Mutational analysis of a nanobody against an XRE family transcriptional regulator

The target was an XRE family transcriptional regulator from Bacteroidota.

Target sequence: MMTNTNLPSEIEQYVIDFVKQLRKDRKLSQEDIGNIIGVSRSYIQDIESLSRSATYNLDHINSLSDYFKLSPQAFLPPKAFPN

Starting nanobody, numbered sequentially: QVQLVESGGGLVQAGGSLRLSCAASERISDFGAMGWFRQAPGKEREFVAAIWTLLGYTDYADSVKGRFTISRDNNKNTISLQMNSLKPEDTAVYYCAAVSFGGGPTDPGQVDHWGQGTQVTVSS

Backbone model:
């Protein structure tokens, strides 16, 4: 396993996957997501890459929720992941 | 106006199988989740199965786990319910349901759109 100490938790990975799939479904680029939350395209690329050093924070989720007209709850898994 | 149309219901012997389908008038990824509820005579409508449309996570009522499988087909704007090992107690009207993003698809009070229902009858 080619990992580092910054791998996202299961819930963080869920949020990353959700945003990635949502943007693809709505035909938006990584740059578009970056513009929504006020970060560079490369920042979004890092979030979505296997060698991640960044994740979405709650303010990012709020901005995405507002843009897509979704509840922030939509970005979280329906059940907690077991520890 | 969102419309959900169920098909595939019918009469089947105990131990048999049926596959229900639900066609949506919009892309299923426009909803947060879709699923199935059922209502037997004299009983309240109860949750059966749900699928979260973007990531494909599923949930099932305990009474159907291992026997029923929910699936989606984004190309056809449909969800399906494969029902195996059917029992007489599975007899009910089965309703397709759609829930907005952030809603809970296991709670009938949070369902935004219902189908008309399709009858499933399992004889002994």
């Amino acid at each position: 396993m080619m990992t580092n100490t910054n791998l996202p938790s299961e819930i963080e990975q869920y949020v990353i996957d959700f945003v990635k799939q949502l943007r693809k479904d709505r035909k938006l680029s990584q740059e578009d997501i970056g513009n929504i939350i006020g970060v560079s395209r490369s920042y979004i690329q890092d979030i979505e890459s296997l060698s991640r050093s960044a994740t979405y924070n709650l303010d990012h989720i709020n901005s995405l929720s507002d843009y897509f007209k979704l509840s922030p709850q939509a970005f979280l898994p329906p059940k907690a992941f077991p520890n | 106006q969102v419309q959900l149309v169920e098909s595939g219901g019918g009469l089947v012997q105990a131990g048999g199988s049926l596959r229900l389908s639900c066609a949506a008038s919009e892309r299923i990824s426009d909803f947060g989740a879709m699923g199935w509820f059922r209502q037997a005579p004299g009983k309240e409508r109860e949750f059966v199965a749900a699928i979260w449309t973007l990531l494909g996570y599923t949930d099932y009522a305990d009474s159907v786990k291992g026997r029923f499988t929910i699936s989606r087909d984004n190309n056809k704007n449909t969800i399906s319910l494969q029902m195996n090992s059917l029992k007489p107690e599975d007899t009910a009207v089965y309703y397709c349901a759609a829930v907005s993003f952030g809603g809970g698809p296991t709670d009938p009070g949070q369902v935004d759109h219902w189908g008309q229902g399709t009858q499933v009858t399992v004889s002994s």

All structures and binding outcomes here were predicted in silico rather than measured.

The first mutant, L55P, replaced a CDR2 leucine that lay against the target's helical residues Tyr14, Asp17, Phe18 and Gln21. Per the model, it probably lowered affinity relative to the starting design, which remained the current lead. No reliable binding pose emerged. Proline restricts the backbone and may have distorted the loop.

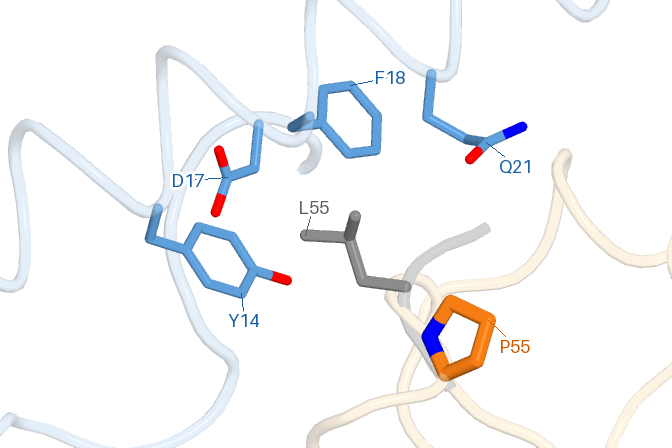
L55P beside target Tyr14, Asp17, Phe18 and Gln21, with the old side chain gray, the new one orange and target residues blue. Each close-up shows one of several predicted models, with close polar atoms joined by dashes; a bond that most other predictions lack is treated as absent in the text.

G104T altered a CDR3 glycine that had no consistent contact with the target. Introducing it increased predicted affinity, and the mutant became the current lead. Thr104 made no lasting contact either, so the contacts did not explain the gain.

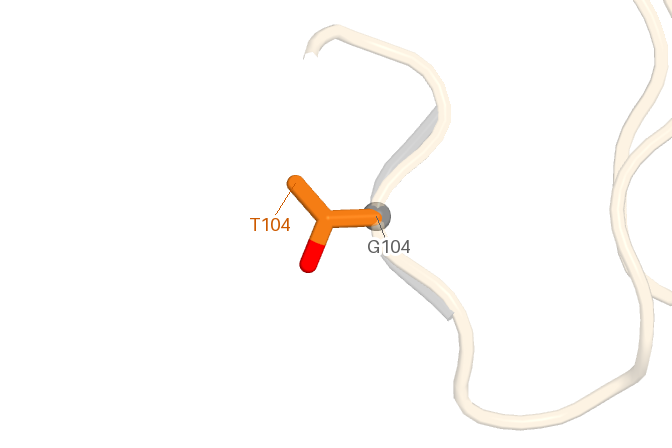
G104T, with no target residue close enough to be drawn.

L55G removed the CDR2 side chain resting on target Tyr14, Asp17 and Phe18. Carrying it, the binder was greatly improved in predicted binding and became the current lead. Gly55 only grazed target Tyr14 and Phe18. In CDR1, Arg27 gave up its salt bridge to target Asp25 and settled against Arg26, while the binder's Ser29 gained packing with target Asp25 and a backbone hydrogen bond to Arg26. Binder Leu54 lost contact with target Asp25, and binder Asp59 lost its salt bridge to Lys79. Given the proline result, backbone freedom may have mattered more here than side-chain packing.

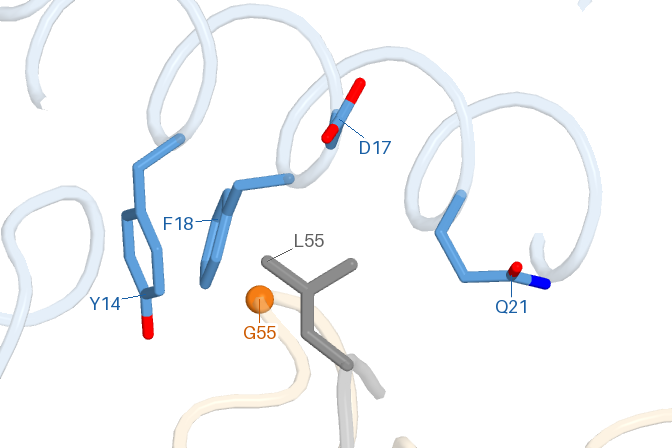
L55G with target Tyr14, Asp17, Phe18 and Gln21.

The T53E mutant changed a CDR2 threonine that just brushed target Gln21. It was predicted to be a much weaker binder than the current lead, and the model could not place it reliably. A longer, charged side chain may have fitted poorly here.

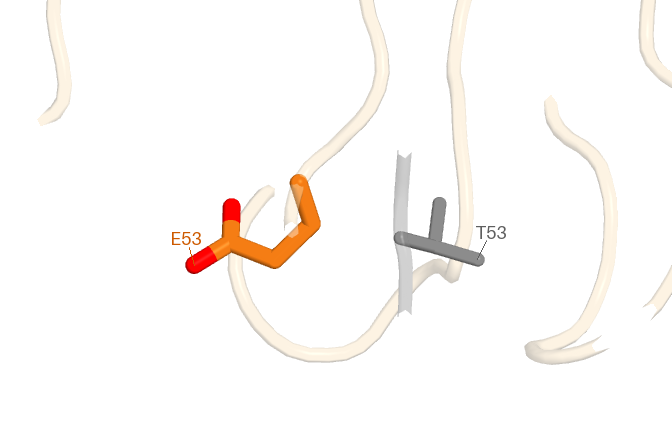
T53E, with no target residue near enough to be shown.

T53R put a positive charge at the same position, on the fringe of target Gln21. According to the model, it probably lowered affinity sharply, again leaving the pose uncertain. Since both charges fared badly, the likelier cause was added length or the loss of a threonine that supported the loop.

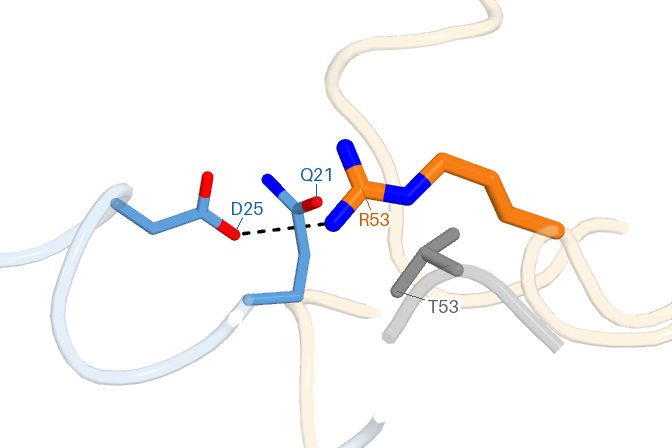
T53R with target Gln21 and Asp25.

L54W enlarged the CDR2 leucine seated against target Phe18, Gln21 and Leu22. Introducing it greatly decreased predicted affinity, and no dependable complex was obtained. The rigid indole was probably too bulky for the space leucine occupied on this helix.

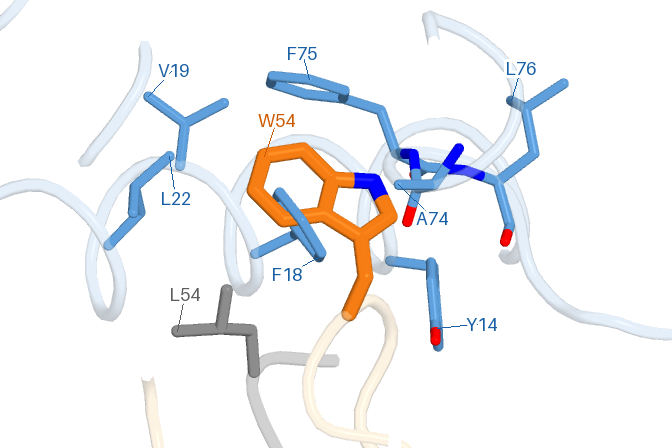
L54W laid onto the earlier design's pose, with target residues including Tyr14, Phe18, Leu22 and Ala74.

Y57F/S100R/F101Y/D112Y combined one CDR2 mutation with three in CDR3. In the current lead, Tyr57 lay against target Tyr14 and Pro78, Phe101 touched target Leu70, and Ser100 and Asp112 had no persistent contacts. With these mutations the binder was improved in predicted binding, and all four were carried forward in the new lead.

The pose shifted. Binder Phe57 now nestled among target Tyr14 and the loop residues Pro77, Pro78, Lys79 and Phe81. Binder Arg100 formed a salt bridge with target Asp25, hydrogen-bonded to its backbone and lay along Arg26 despite their like charges, while binder Arg27 lost its contacts with those residues. Binder Tyr101 covered target Phe18, Gln21 and Leu22 and made a backbone hydrogen bond to Arg26, whereas binder Tyr112 made no stable contact. In CDR2, Leu54 gained target Tyr14 and Asp17, and Thr58 gained a backbone hydrogen bond to target Lys79. This mutant alone could not show which mutation deserved the credit.

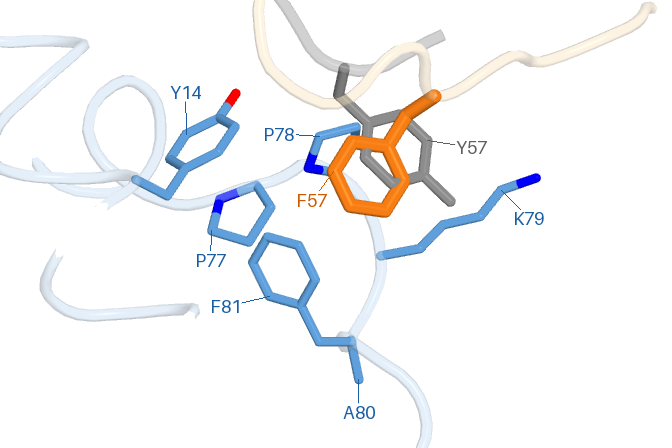
Y57F with target Tyr14, Pro77, Pro78, Lys79, Ala80 and Phe81.

D30G/L54V/F57W/G102F changed all three CDRs. Binder Asp30 had skimmed target Asp25, and binder Gly102 had skimmed Phe18, Leu70 and Ala74. Binder Leu54 had rested on target Tyr14, Asp17 and Phe18, and binder Phe57 between Tyr14 and the Pro77 to Phe81 loop. The mutant was predicted to bind far more weakly than the current lead and had no trustworthy pose. Crowding at 57 or 102 and lost packing at 54 were plausible but inseparable causes.

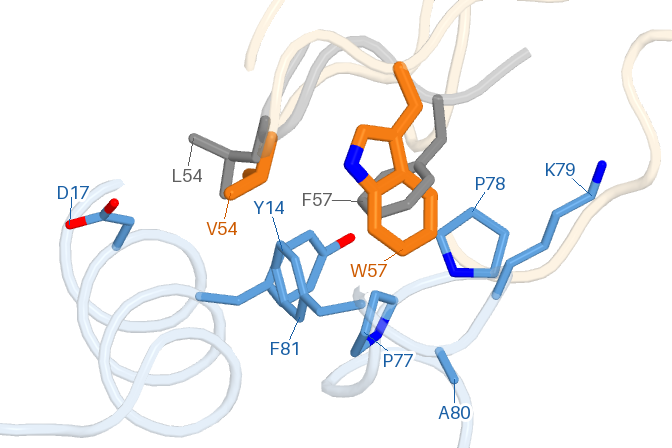
F57W and L54V with target Tyr14, Asp17 and the loop from Pro77 to Phe81.

F57Y restored a hydroxyl to the binder ring lying among target Tyr14, Pro77, Pro78, Lys79 and Phe81. The model indicated that this probably lowered affinity greatly. The pose shifted, and Tyr57 kept only target Tyr14 and Pro78. Binder Leu54 lost target Tyr14 and Asp17, and binder Thr58 lost its hydrogen bond to Lys79. In CDR1, Arg27 returned to target Arg26 and Ser29 hydrogen-bonded to target Asp25. This reversion isolated the value of Phe57 in the current lead and suggested that the largely nonpolar niche accommodated a hydroxyl poorly.

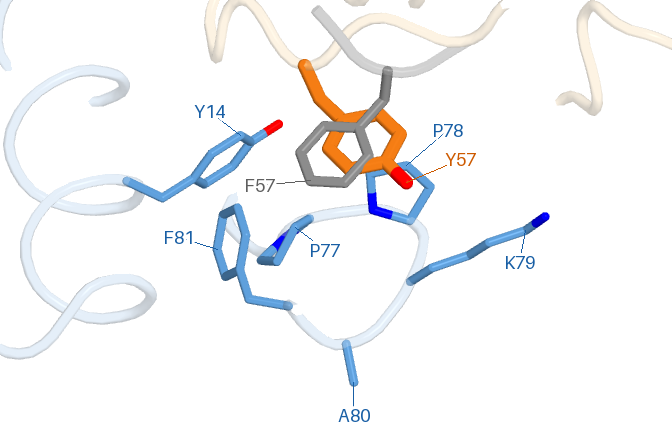
F57Y with target Tyr14 and the loop from Pro77 to Phe81.

W52H replaced the CDR2 tryptophan that leaned on target Pro78. The mutation caused a large drop in predicted affinity, and the binder's position became uncertain. Proline rings pack well against broad aromatic faces, and the smaller, more polar imidazole was probably a poor substitute.

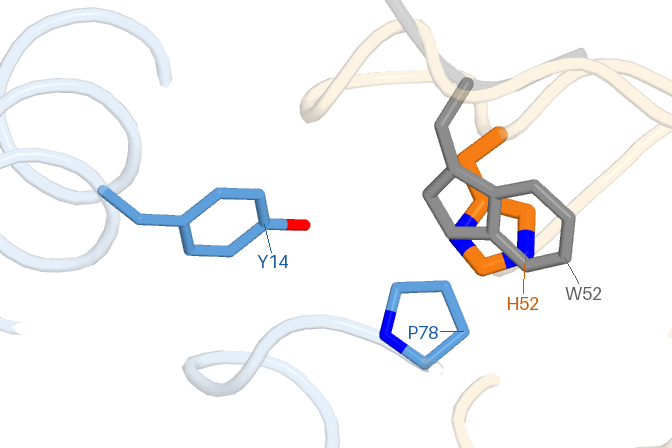
W52H with target Tyr14 and Pro78.

R100H exchanged the CDR3 arginine that paired with target Asp25 and lay along Arg26. Carrying it, the binder was severely impaired in predicted binding. His100 held no consistent contact, and the pose moved. Binder Leu54 lost target Tyr14 and Asp17, and binder Phe57 lost Pro77, while binder Arg27 met target Arg26 and binder Ser29 hydrogen-bonded to Asp25. Shorter and mostly uncharged, histidine apparently could not sustain a salt bridge that helped hold the whole binder in position.

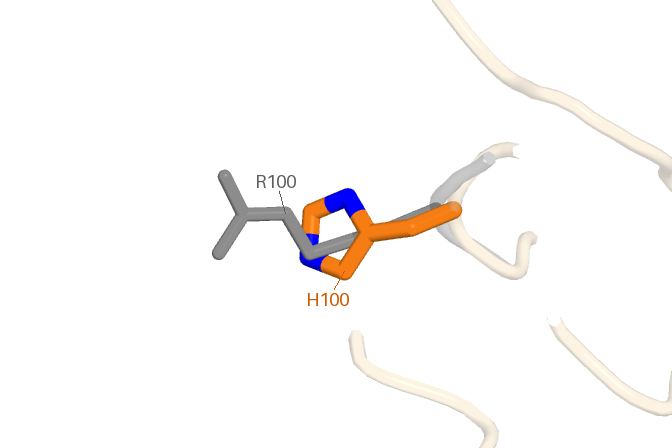
R100H with the old binder laid onto the new pose and no target residue close enough to be drawn.

D30N/L54M/G55S/F57I altered binder Asp30 and Gly55, which lightly touched target Asp25 and Tyr14, respectively. It also replaced binder Leu54, on target Tyr14, Asp17 and Phe18, and binder Phe57, against Tyr14 and the target loop. This mutant was a far weaker predicted binder than the current lead, with no well-defined pose. Losing the ring at 57 or the flexibility at 55 could have contributed, but neither change was isolated.

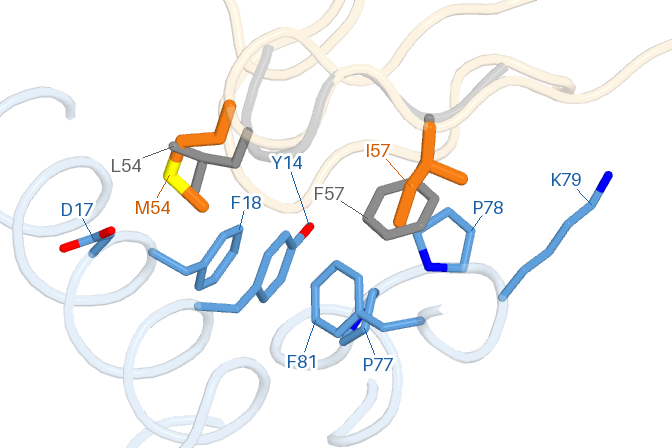
F57I and L54M with target Tyr14, Asp17, Phe18, Pro77, Pro78, Lys79 and Phe81.

L54I moved the branch point of the CDR2 side chain resting on target Tyr14, Asp17 and Phe18. Per the model, it probably did not alter affinity appreciably, and the current lead kept leucine. Ile54 preserved those contacts and added target Gln21, while binder Tyr101 reached target Asp25. An aliphatic side chain of the same size seemed to serve equally well.

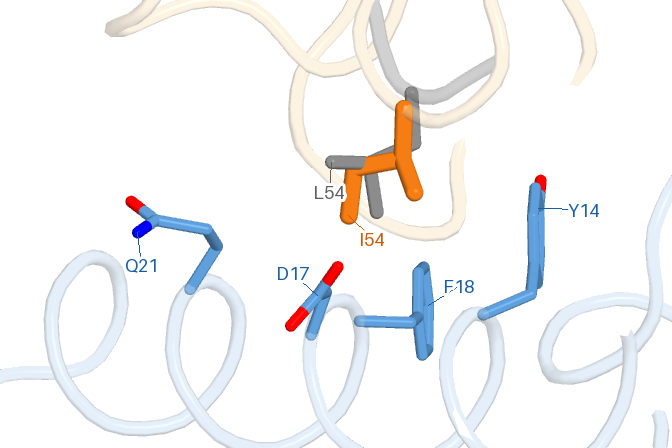
L54I with target Tyr14, Asp17, Phe18 and Gln21.

L54F/F57H/R100K/G102R replaced the binder's Leu54, on the target helix around Phe18, and its Phe57, against the target loop. It also replaced binder Arg100, paired with target Asp25, and binder Gly102, close to target Phe18, Leu70 and Ala74. Together these mutations greatly decreased predicted affinity and left no credible pose. Lysine retained the charge at 100, but the accompanying changes in bulk and polarity prevented any judgment of it alone.

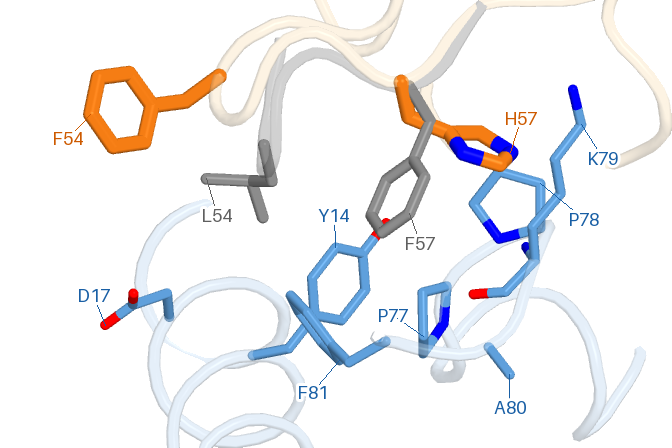
F57H and L54F laid onto the earlier design's pose, with target Tyr14, Asp17 and Pro77 to Phe81.

G55M/F57W/R100P/Y101W changed binder Gly55, at the edge of target Tyr14, and binder Phe57, against Tyr14 and the target loop. In CDR3 it changed Arg100, on target Asp25 and Arg26, and Tyr101, on target Phe18, Gln21, Leu22 and Arg26. The binder was heavily impaired in predicted binding. Its Met55 reached target Tyr14, Asp17 and Phe18, but its Trp57 kept only Pro78 and Lys79. Binder Trp101 lay on target Phe18 and Leu70, Pro100 had no regular partner, and Thr58 lost its hydrogen bond to target Lys79. The new methionine packing apparently could not offset the losses elsewhere.

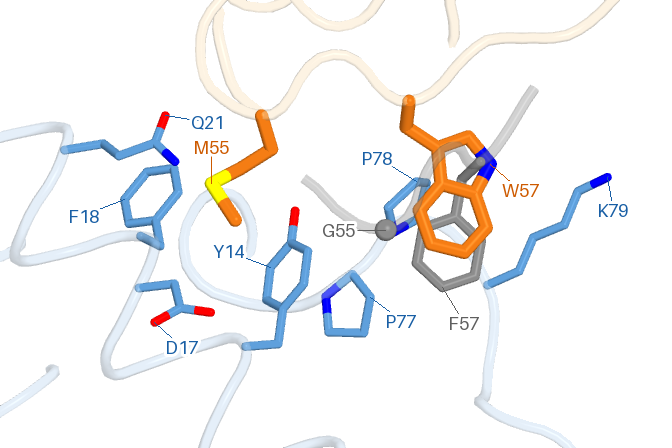
F57W and G55M with target Tyr14, Asp17, Phe18, Gln21, Pro77, Pro78 and Lys79.

The Y101L mutant replaced the CDR3 tyrosine that covered target Phe18, Gln21 and Leu22 and made a backbone hydrogen bond to Arg26. It was predicted to be much weaker than the current lead and could not be positioned with confidence. Leucine was probably too small to cover this stretch of helix as the flat ring had.

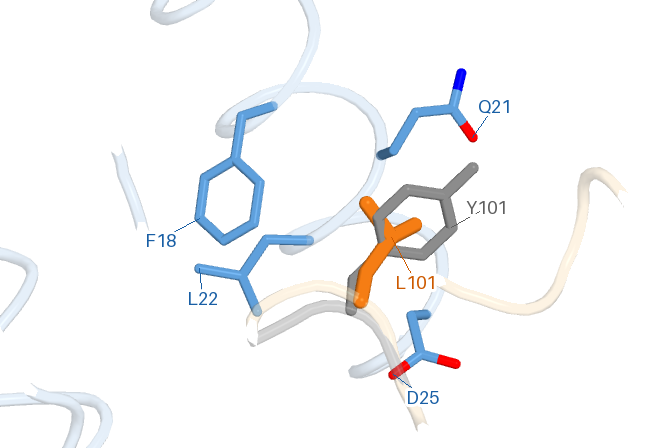
Y101L laid onto the earlier design's pose, with target Phe18, Gln21, Leu22 and Asp25.

L54T put a small polar residue where the binder's leucine met target Tyr14, Asp17 and Phe18. In the model, it probably lowered affinity substantially. Thr54 kept those neighbors and hydrogen-bonded to target Gln21, and binder Tyr101 gained target Asp25. Binder Arg100, however, lost its hydrogen bond to the target's Asp25 backbone and its packing with Arg26. Comparison with isoleucine suggested that the new hydrogen bond did not repay the loss of nonpolar surface.

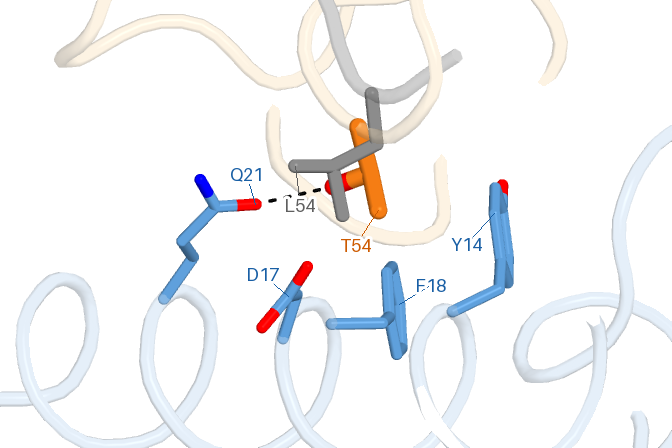
L54T with target Tyr14, Asp17, Phe18 and Gln21.

W52L substituted an aliphatic side chain for the CDR2 indole on target Pro78. Introducing it sharply decreased predicted affinity, with no convincing pose. As both leucine and histidine fared badly, neither hydrophobicity nor a small ring seemed sufficient in place of tryptophan.

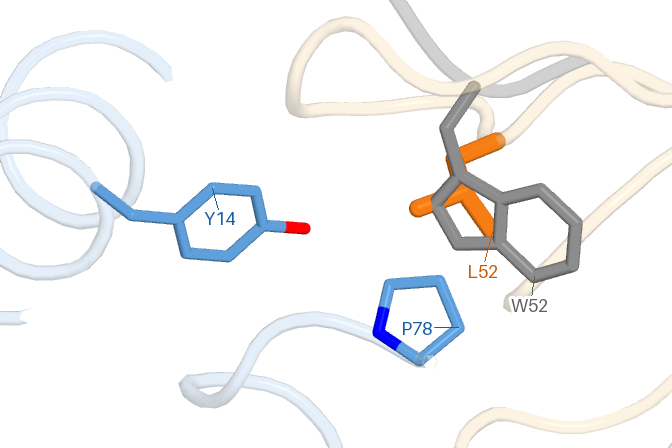
W52L with target Tyr14 and Pro78.

G102M added a side chain where CDR3 passed close to target Phe18, Leu70 and Ala74. Carrying it, the binder was greatly impaired in predicted binding, and its placement was unresolved. There may have been no room for a large side chain, or the loop may have needed glycine's flexibility. Either would fit the mutants that included phenylalanine or arginine here.

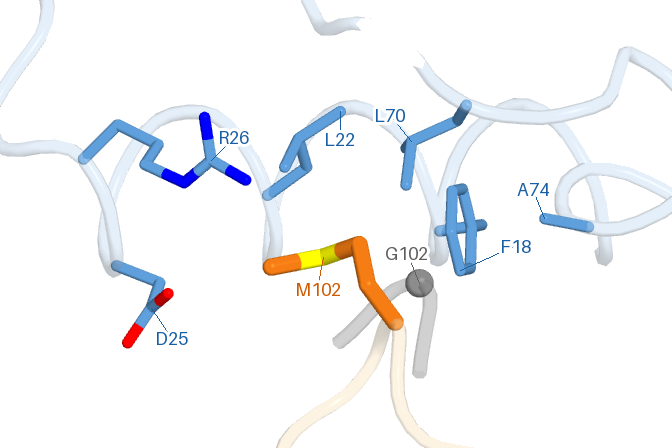
G102M with target Phe18, Leu22, Asp25, Arg26, Leu70 and Ala74.

The best design overall was therefore L55G/Y57F/S100R/F101Y/G104T/D112Y. It was predicted to bind far better than the starting nanobody, with a confidently modelled interface.

Final sequence: QVQLVESGGGLVQAGGSLRLSCAASERISDFGAMGWFRQAPGKEREFVAAIWTLGGFTDYADSVKGRFTISRDNNKNTISLQMNSLKPEDTAVYYCAAVRYGGTPTDPGQVYHWGQGTQVTVSS

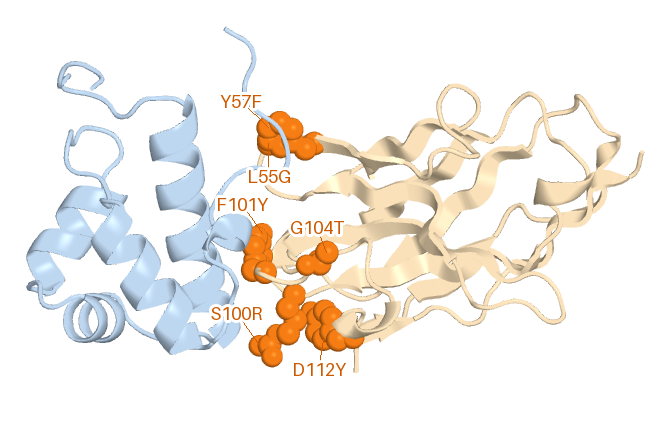
The final complex, with the target pale blue, the binder pale orange and side chains that differ from the start as orange spheres.

For this target, the predictions favored a binder spanning the helical face from Tyr14 to Arg26 and the loop from Pro77 to Phe81. In CDR2, they favored tryptophan at 52 against target Pro78, leucine or isoleucine at 54 against target Tyr14, Asp17 and Phe18, and phenylalanine at 57 between target Tyr14 and the loop, with binder Thr58 making a backbone hydrogen bond to target Lys79. In CDR3, they favored arginine at 100 to pair with target Asp25, and tyrosine at 101 to cover target Phe18, Gln21 and Leu22. Glycine was preferred at binder positions 55 and 102. The binder's Thr104 helped for reasons the contacts did not reveal, and its Tyr112 was never tested alone.

The predictions disfavored smaller side chains at binder positions 52 and 101, long charged ones at 53, tryptophan or threonine at 54, proline at 55, a ring hydroxyl at 57, histidine at 100 and added bulk at 102.